Target, a DUF3077 domain-containing protein from Pseudomonas: MIKPSPNPPAPESEENTGTPHRPCPIFTIRPDVDSETLLVHAYETLASANVMATELSSILTGPTCNLTLGIQQMIVLAQLSVNRVLDQLDSPQ

Starting antibody Fv: VH: QITLKESGPTLVKPTQTLTLTCTFSGFSLGKGVRSISWIRQPPGKALEWLASILLLDLKNYNPSLKSRLTVTKDTSKNQVVLTMTNMDPVDTATYYCARQGYTYYAYWGQGTLVTVSS VL: DIQMTQSPSSLSTSVGDRVTITCRASQDLVNYLAWYQQKPGKAPKLLIYDADSLASGVASRFSGSGSGTDFTFTISSLQPEDVATYFCQQMVYGPPTFGQGTKLEIK

Backbone model:
């Protein structure tokens, strides 16, 4: 069982020293996952970011709101691209 | 042919928990990768999105209702289930399940009217 | 959330008349807006997507236009079977949101 890592917090310094002697689980993408499943995951991740951008923009004003809306537009373009590919893979039976 | 159908109680008392089931055919969450959303419409009012569920069990909830909503799926039965706690008369509405297409909802269930009253 | 405001809220007109309904969004949607028809007791039916694209099987008297925040839905010649509520919808920016609807009646 992996022990809790003590304290990798604000890395105001580089002495956070990723200590390679203590392995921990990290997120990875399984090599045997098919393309459609990967694209759905990407789409879902972008959809969540999209919602977060809308919530953030609703409480911001001025230049920071504009920046947030610009980021949202990039998220949307990626979502639309992924969604188009998913539609192409979703053949009528 | 893609179809969806809502089922569940049509009358619920205040404070009770509503459970609705969307049964679908013509696609599978484990095979066909599209989100299913729950959307409600109070009588004479606008449609309101409640929740969506996707293939990797990612769930998005309407933030104003998130504490009361749970959506789950059973891919073997082609079903998505919505649970909404602490029902109130203002929750009286027709509840729909719908499947997202490109940038719109192309497939809708017939809807089920749920009345919340003593 | 993106607010979707339709005008008018209701409209009564004659068979054969041109009908125009508008939708204003609180945020630039580019062209990612859909129009639906909903008859009493029925689920919504998609008519127009991407502001101006006619959905499959939808009569050519229905059309849409606009971009940005201002969108228009038109029935070129009203038919008796077009009595319904019409509403706009977006789902590309943040959570899905819907217009409040425009009830269309025959005089």
């Amino acid at each position: 069982m992996i022990k809790p890592s003590p304290n990798p917090p604000a890395p105001e310094s580089e002495e956070n020293t990723g200590t390679p002697h203590r392995p921990c689980p990290i997120f990875t993408i399984r090599p045997d996952v098919d393309s459609e499943t990967l694209l759905v995951h990407a789409y879902e991740t972008l959809a969540s970011a999209n919602v977060m951008a809308t919530e953030l923009s609703s409480i911001l004003t001025g230049p920071t709101c504009n920046l947030t809306l610009g980021i949202q537009q990039m998220i949307v373009l990626a979502q639309l691209s992924v969604n188009r590919v998913l539609d192409q893979l979703d053949s009528p039976q | 042919q893609i179809t969806l159908k809502e089922s569940g109680p049509t009358l619920v008392k205040p404070t009770q928990t509503l459970t609705l089931t969307c049964t679908f055919s013509g696609f599978s969450l484990g095979k066909g990768v599209r989100s299913i959303s729950w959307i409600r419409q109070p009588p004479g009012k606008a449609l309101e999105w409640l929740a969506s569920i996707l293939l990797l069990d990612l769930k998005n909830y309407n933030p104003s209702l998130k504490s009361r909503l749970t959506v789950t799926k059973d891919t073997s039965k082609n079903q998505v289930v919505l649970t909404m706690t602490n029902m109130d008369p203002v929750d009286t509405a027709t509840y729909y399940c719908a499947r997202q297409g490109y940038t719109y909802y192309a497939y809708w269930g017939q809807g089920t009217l749920v009345t919340v009253s003593s | 959330d993106i607010q979707m405001t339709q005008s008018p809220s209701s409209l009564s007109t004659s068979v054969g008349d041109r009908v125009t309904i508008t939708c204003r969004a609180s945020q630039d949607l580019v062209n990612y807006l859909a129009w639906y028809q909903q008859k009493p007791g029925k689920a919504p039916k998609l008519l127009i997507y991407d502001a101006d694209s006619l959905a499959s099987g939808v009569a050519s008297r229905f059309s849409g236009s606009g971009s940005g925040t201002d969108f228009t839905f038109t029935i070129s010649s009203l038919q008796p079977e077009d009595v319904a509520t019409y509403f706009c919808q977006q789902m590309v920016y943040g959570p899905p949101t819907f217009g409040q609807g425009t009830k269309l009646e025959i005089k």

Numbering is sequential along each chain, so it differs from standard antibody schemes. The site is a helical surface. Heavy-chain CDR-H2 lies against target V40, H41, Y43 and E44, while CDR-H1 and CDR-H3 reach the stretch from target L80 to the acidic D87 and D90. The light chain covers target N50, T54, Q72, Q73, V76 and L80. All structures and binding outcomes here are computed predictions, not measurements.

The first candidate is heavy-chain R34→N, in CDR-H1, where the arginine rests against target L86 and forms a salt bridge with D87. Predicted affinity is lower, and the starting design remains the running best. The mutant cannot be placed reliably on the target, but asparagine is short and neutral, so lost reach and charge are plausible causes.

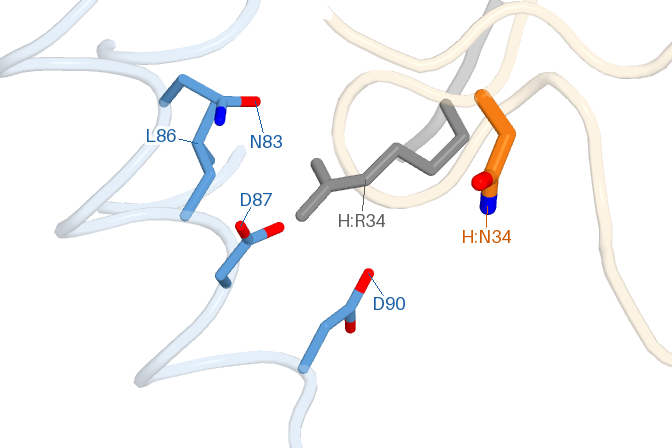
Heavy-chain R34→N, with the old side chain in gray, the new one in orange and target N83, L86, D87 and D90 in blue. Throughout, dashed lines are the polar contacts of just the one model drawn; the text counts only contacts that most of the models share.

Heavy-chain L54→Y changes a CDR-H2 leucine that touches target Y43 and E44. This candidate is superior by the score and becomes the running best. Tyrosine keeps both contacts and adds target A47. Alanine's small side chain leaves room on a helix surface, and the aromatic ring probably covers that space more fully than leucine does.

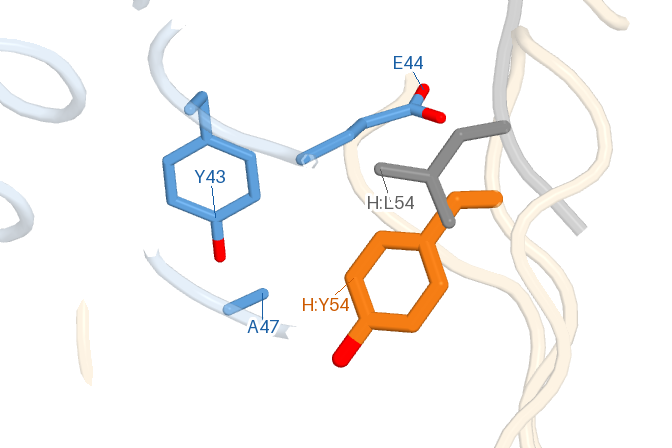
Heavy-chain L54→Y beside target Y43, E44 and A47.

Further along CDR-H2, heavy-chain L58→R replaces a leucine that now lies against target E44, A47 and S48. It is predicted to impair binding severely and is dropped. Arginine contacts target E44 and T45 and hydrogen-bonds to T45, but leaves A47 and S48 and forms no salt bridge with E44. Light-chain V92 also loses target V76. The long, charged side chain may simply fit poorly here, despite the nearby acid.

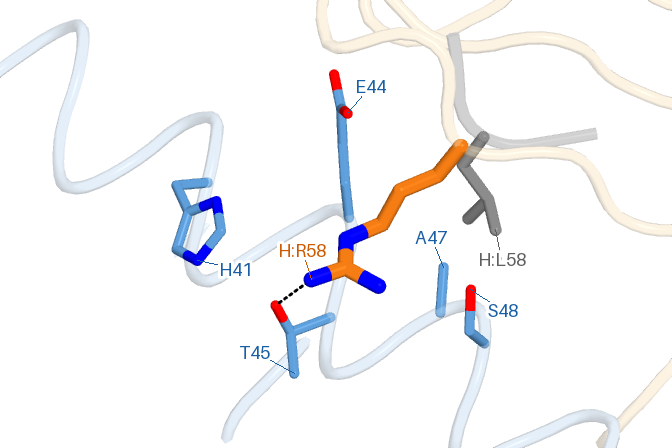
Heavy-chain L58→R with target H41, E44, T45, A47 and S48.

The next candidate is heavy-chain L58→H + light-chain V92→S. The leucine touches target E44, A47 and S48, while the CDR-L3 valine touches target V76 and L80 and hydrogen-bonds to N50 through its backbone. Predicted affinity is much lower, so neither mutation is kept. There is no dependable model of this complex. Both changes replace hydrophobic contact residues with more polar ones, but this candidate cannot separate their effects.

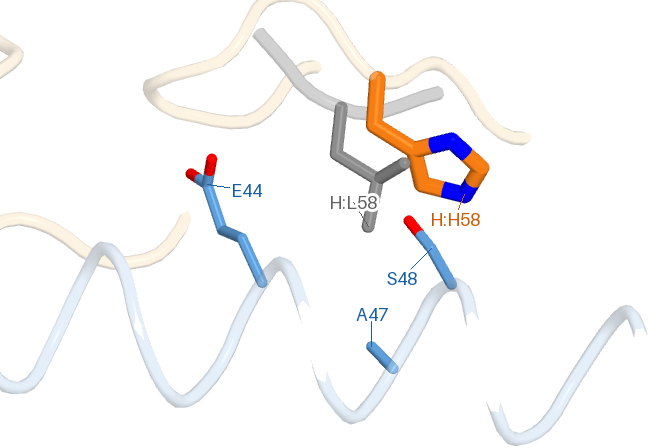
Heavy-chain L58→H, one mutation of the pair, with target E44, A47 and S48.

Heavy-chain L58→H by itself replaces the same leucine over target E44, A47 and S48. It is inferior to the running best by the score and is set aside. Histidine retains only the E44 contact, perhaps because its rigid ring cannot settle toward the other two residues. The penalty is smaller than for the pair, which suggests that light-chain V92→S adds a cost in that combination.

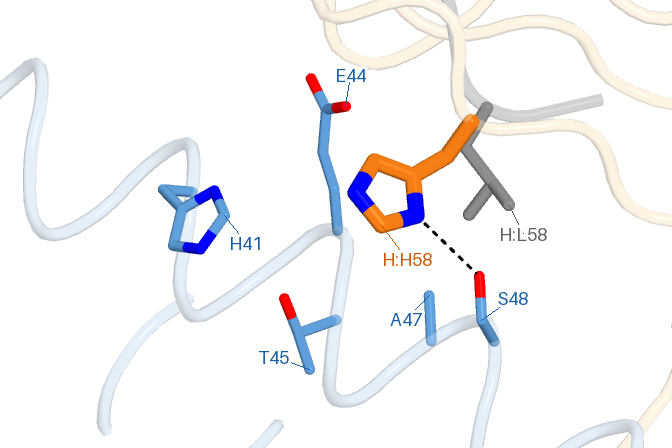
Heavy-chain L58→H alone, with target H41, E44, T45, A47 and S48.

Heavy-chain R34→W returns to the CDR-H1 arginine, which in the running best touches target Y43 and L86, hydrogen-bonds to N83 and pairs with the charge of D90. The mutation is predicted to impair binding and is not kept. Tryptophan makes no consistent target contact, and its surroundings rearrange. Heavy-chain V33 and Y102 take up target Y43 as heavy-chain Y54 and Q100 release it, heavy-chain G32 bonds to target E36, and heavy-chain L55 loses target V40. Like asparagine, tryptophan lacks a positive charge, and bulk apparently cannot stand in for one.

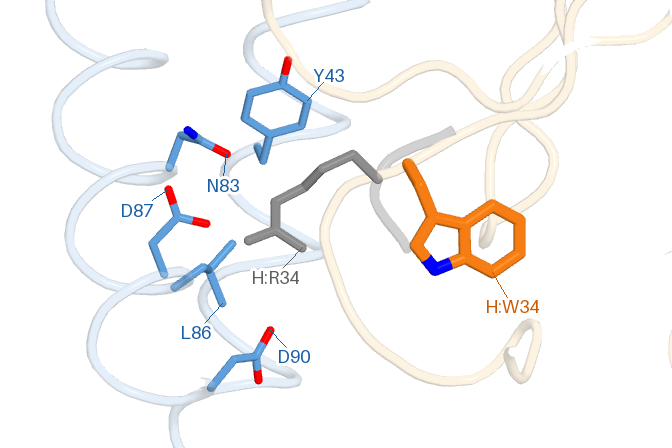
Heavy-chain R34→W with target Y43, N83, L86, D87 and D90.

Heavy-chain L58→Q puts an amide in place of the leucine on target E44, A47 and S48. Predicted affinity is higher, making this the running best. Glutamine stays against target E44 and hydrogen-bonds to S48. Heavy-chain N60 also bonds to target S48, and heavy-chain K31 to target T37, although light-chain V92 loses target V76. A flexible, neutral hydrogen-bonding group seems to suit this polar patch better than leucine, histidine or arginine.

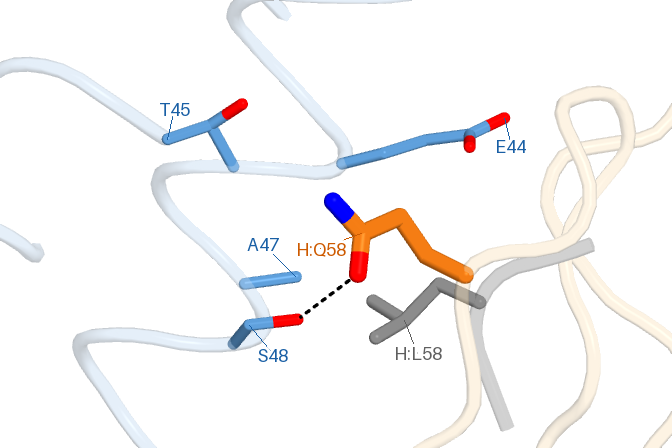
Heavy-chain L58→Q beside target E44, T45, A47 and S48.

Heavy-chain Y54→T exchanges the ring lying across target Y43, E44 and A47 for a small, branched side chain. The candidate is far inferior by the score, so tyrosine stays. No trustworthy bound arrangement emerges, but threonine is presumably too short to span those residues.

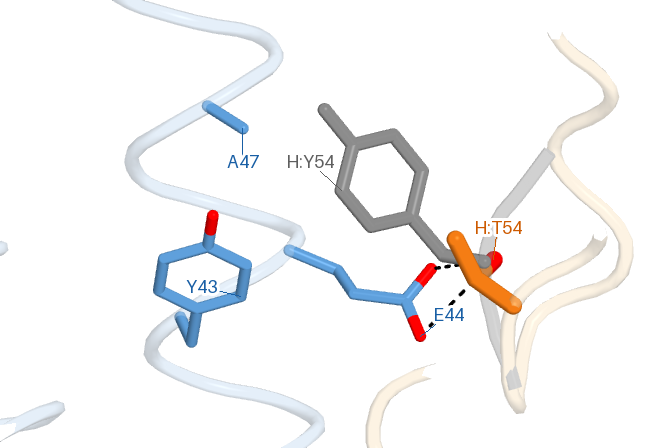
Heavy-chain Y54→T with target Y43, E44 and A47.

In CDR-L1, light-chain V30→F alters a valine with no stable contact on the target. It is predicted to improve binding and joins the running best. Phenylalanine reaches target L77 and L80, and burying these leucines under a hydrophobic ring is the likely benefit. Elsewhere, heavy-chain G32 gains a backbone hydrogen bond to target D90, heavy-chain K31 lets go of target D34 and T37, and light-chain V92 gives up target L80.

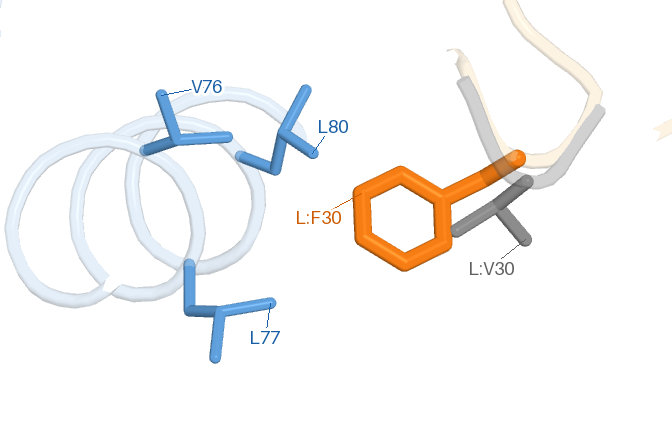
Light-chain V30→F beside target V76, L77 and L80.

Heavy-chain Y54→T comes up again, now with light-chain F30 present and the tyrosine still on target Y43, E44 and A47. Predicted affinity is much lower, and the running best stands. Of the three, threonine touches only E44. Neighbouring heavy-chain L55 loses both target V40 and its backbone bond to E44, while heavy-chain G32 switches from target D90 to E36. New contacts from heavy-chain L56 to target T37 and heavy-chain N60 to target E44 evidently do not compensate. The ring may help seat the whole loop.

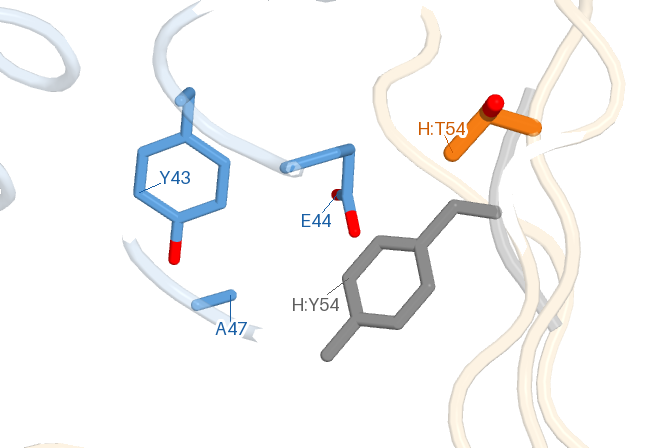
Heavy-chain Y54→T in the light-chain F30 background, with target Y43, E44 and A47.

Light-chain G94→Q adds a side chain to a CDR-L3 glycine whose backbone hydrogen-bonds to target N50. It is inferior by the score and is discarded. Glutamine keeps that bond, adds a backbone bond to target T54 and lies against N50 and V51, while light-chain V92 regains target V76. However, light-chain P95 loses its packing against target T54, as does heavy-chain N60 against target S48. The contacts do not clearly explain the result, though the loop may need glycine's small size or backbone freedom.

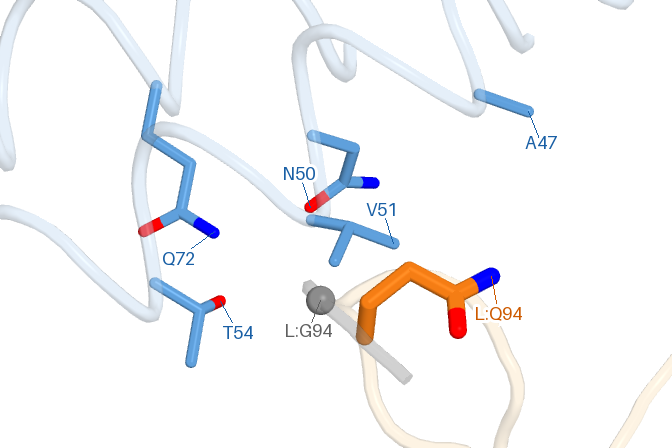
Light-chain G94→Q with target A47, N50, V51, T54 and Q72.

Heavy-chain Y61→R + Y102→S changes two loops at once. The first tyrosine, in CDR-H2, only grazes target V51. The second, in CDR-H3, lies against target N83, R84 and D87, with a hydrogen bond to R84 and a backbone bond to N83. The pair is superior by the score, and both mutations enter the running best. Heavy-chain R61 remains at the fringe, while heavy-chain S102 hydrogen-bonds to target N83 and D87. Heavy-chain R34 gains a salt bridge to target D87, and heavy-chain N60 bonds to the backbone of target A47. Serine may make room for a better polar network, but neither mutation is tested alone, so the credit belongs to the pair.

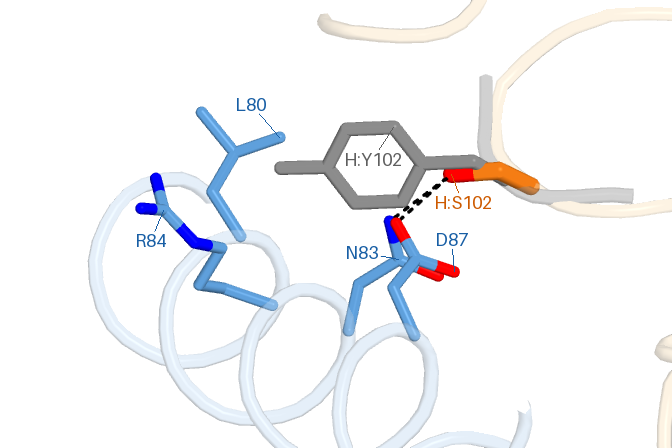
Heavy-chain Y102→S, one mutation of the pair, with target L80, N83, R84 and D87.

In heavy-chain R34→I + K59→Y, the arginine being replaced now bridges to both target D87 and D90, hydrogen-bonds to N83 and touches Y43 and L86. The CDR-H2 lysine merely brushes target S48. Together they are predicted to impair binding greatly, and both are dropped. The bound position is too uncertain to read. Losing the arginine's network would fit the other substitutions there, although a cost from heavy-chain K59→Y cannot be excluded.

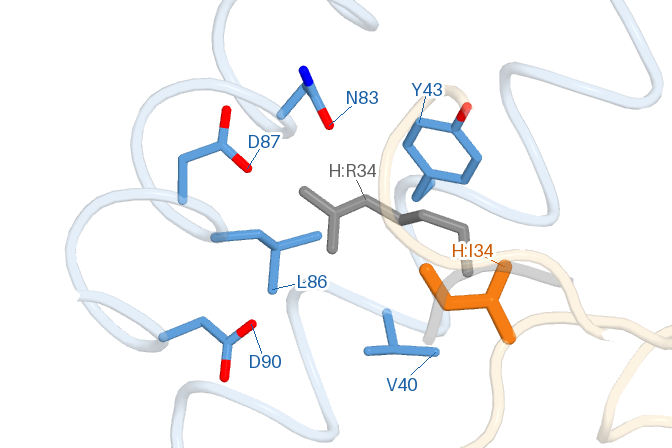
Heavy-chain R34→I, one mutation of the pair, with target V40, Y43, N83, L86, D87 and D90.

Heavy-chain L56→V shortens a CDR-H2 leucine that sits on target V40, H41 and E44 and bonds to E44 through its backbone. Predicted affinity is far lower, so leucine is retained. Valine still touches target H41 and E44 but loses V40 and the backbone bond. Heavy-chain K31 also moves from target L89 and D90 to a salt bridge with D34. Although the swap looks conservative, shorter reach and branching next to the backbone probably disturb how the loop sits.

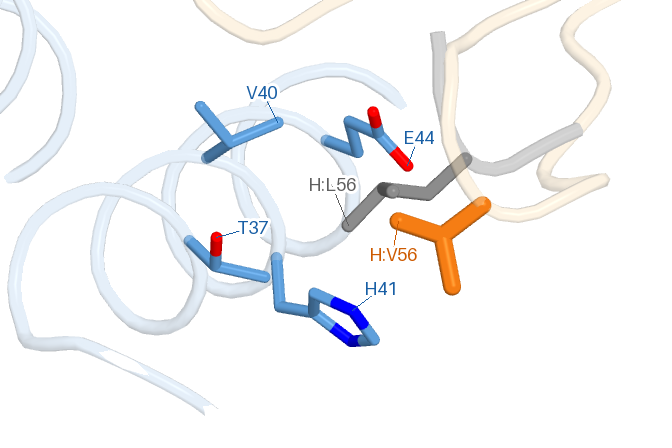
Heavy-chain L56→V with target T37, V40, H41 and E44.

Next door, heavy-chain L55→Q replaces a leucine that touches target V40 and makes its own backbone bond to E44. Predicted affinity is essentially unchanged, and the running best keeps leucine. Glutamine preserves both interactions, probably because its methylene groups can supply similar packing.

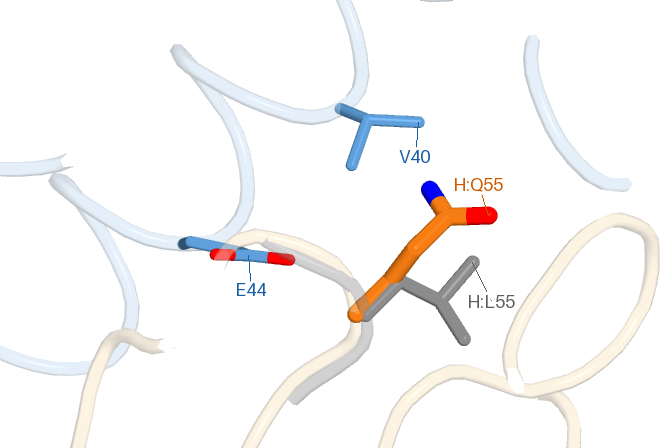
Heavy-chain L55→Q beside target V40 and E44.

Heavy-chain L55→D puts an acid at that same contact with target V40 and E44. This candidate is far inferior by the score and is rejected. Aspartate finds no lasting partner. Heavy-chain Y54 shifts from target Y43 toward V40 and H41, and heavy-chain K31 loses target L89 and D90. Since glutamine is tolerated, polarity alone is an unlikely cause. More plausibly, a short carboxylate packs badly on target V40 and is repelled by E44.

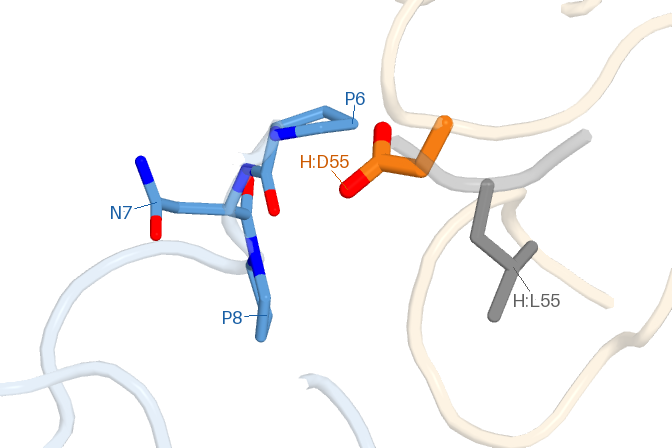
Heavy-chain L55→D, with the old binder laid onto the new pose and target P6, N7 and P8 drawn.

The best design overall carries heavy-chain L54→Y + L58→Q + Y61→R + Y102→S and light-chain V30→F, and its predicted affinity is much higher than that of the starting design.

Its sequence is: VH: QITLKESGPTLVKPTQTLTLTCTFSGFSLGKGVRSISWIRQPPGKALEWLASIYLLDQKNRNPSLKSRLTVTKDTSKNQVVLTMTNMDPVDTATYYCARQGSTYYAYWGQGTLVTVSS VL: DIQMTQSPSSLSTSVGDRVTITCRASQDLFNYLAWYQQKPGKAPKLLIYDADSLASGVASRFSGSGSGTDFTFTISSLQPEDVATYFCQQMVYGPPTFGQGTKLEIK

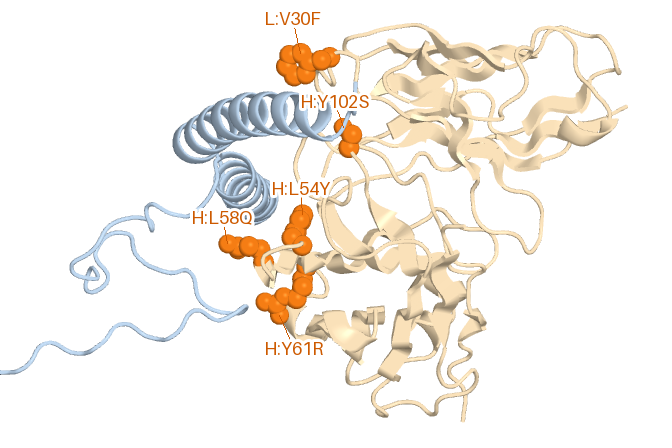
The whole final complex, with the target in pale blue, the binder in pale orange and side chains that differ from the start as orange spheres.

Against this target, the predictions favor a well-seated CDR-H2 over target V40 to S48. That means a large aromatic at heavy-chain 54, leucine or glutamine at 55, leucine at 56 and a neutral, flexible glutamine at 58, with the backbone bonds to target E44 intact. At target N83, D87 and D90, they favor arginine at heavy-chain 34, accompanied by serine at heavy-chain 102, which is supported only together with heavy-chain R61. On the light chain, they favor phenylalanine at 30 to cover target L77 and L80, with light-chain V92 and G94 left in place beside target N50.

The changes to avoid, by the same predictions, are removing the arginine at heavy-chain 34, placing short β-branched residues at heavy-chain 54 or 56, aspartate at 55, or arginine or histidine at 58, and enlarging light-chain G94 to glutamine.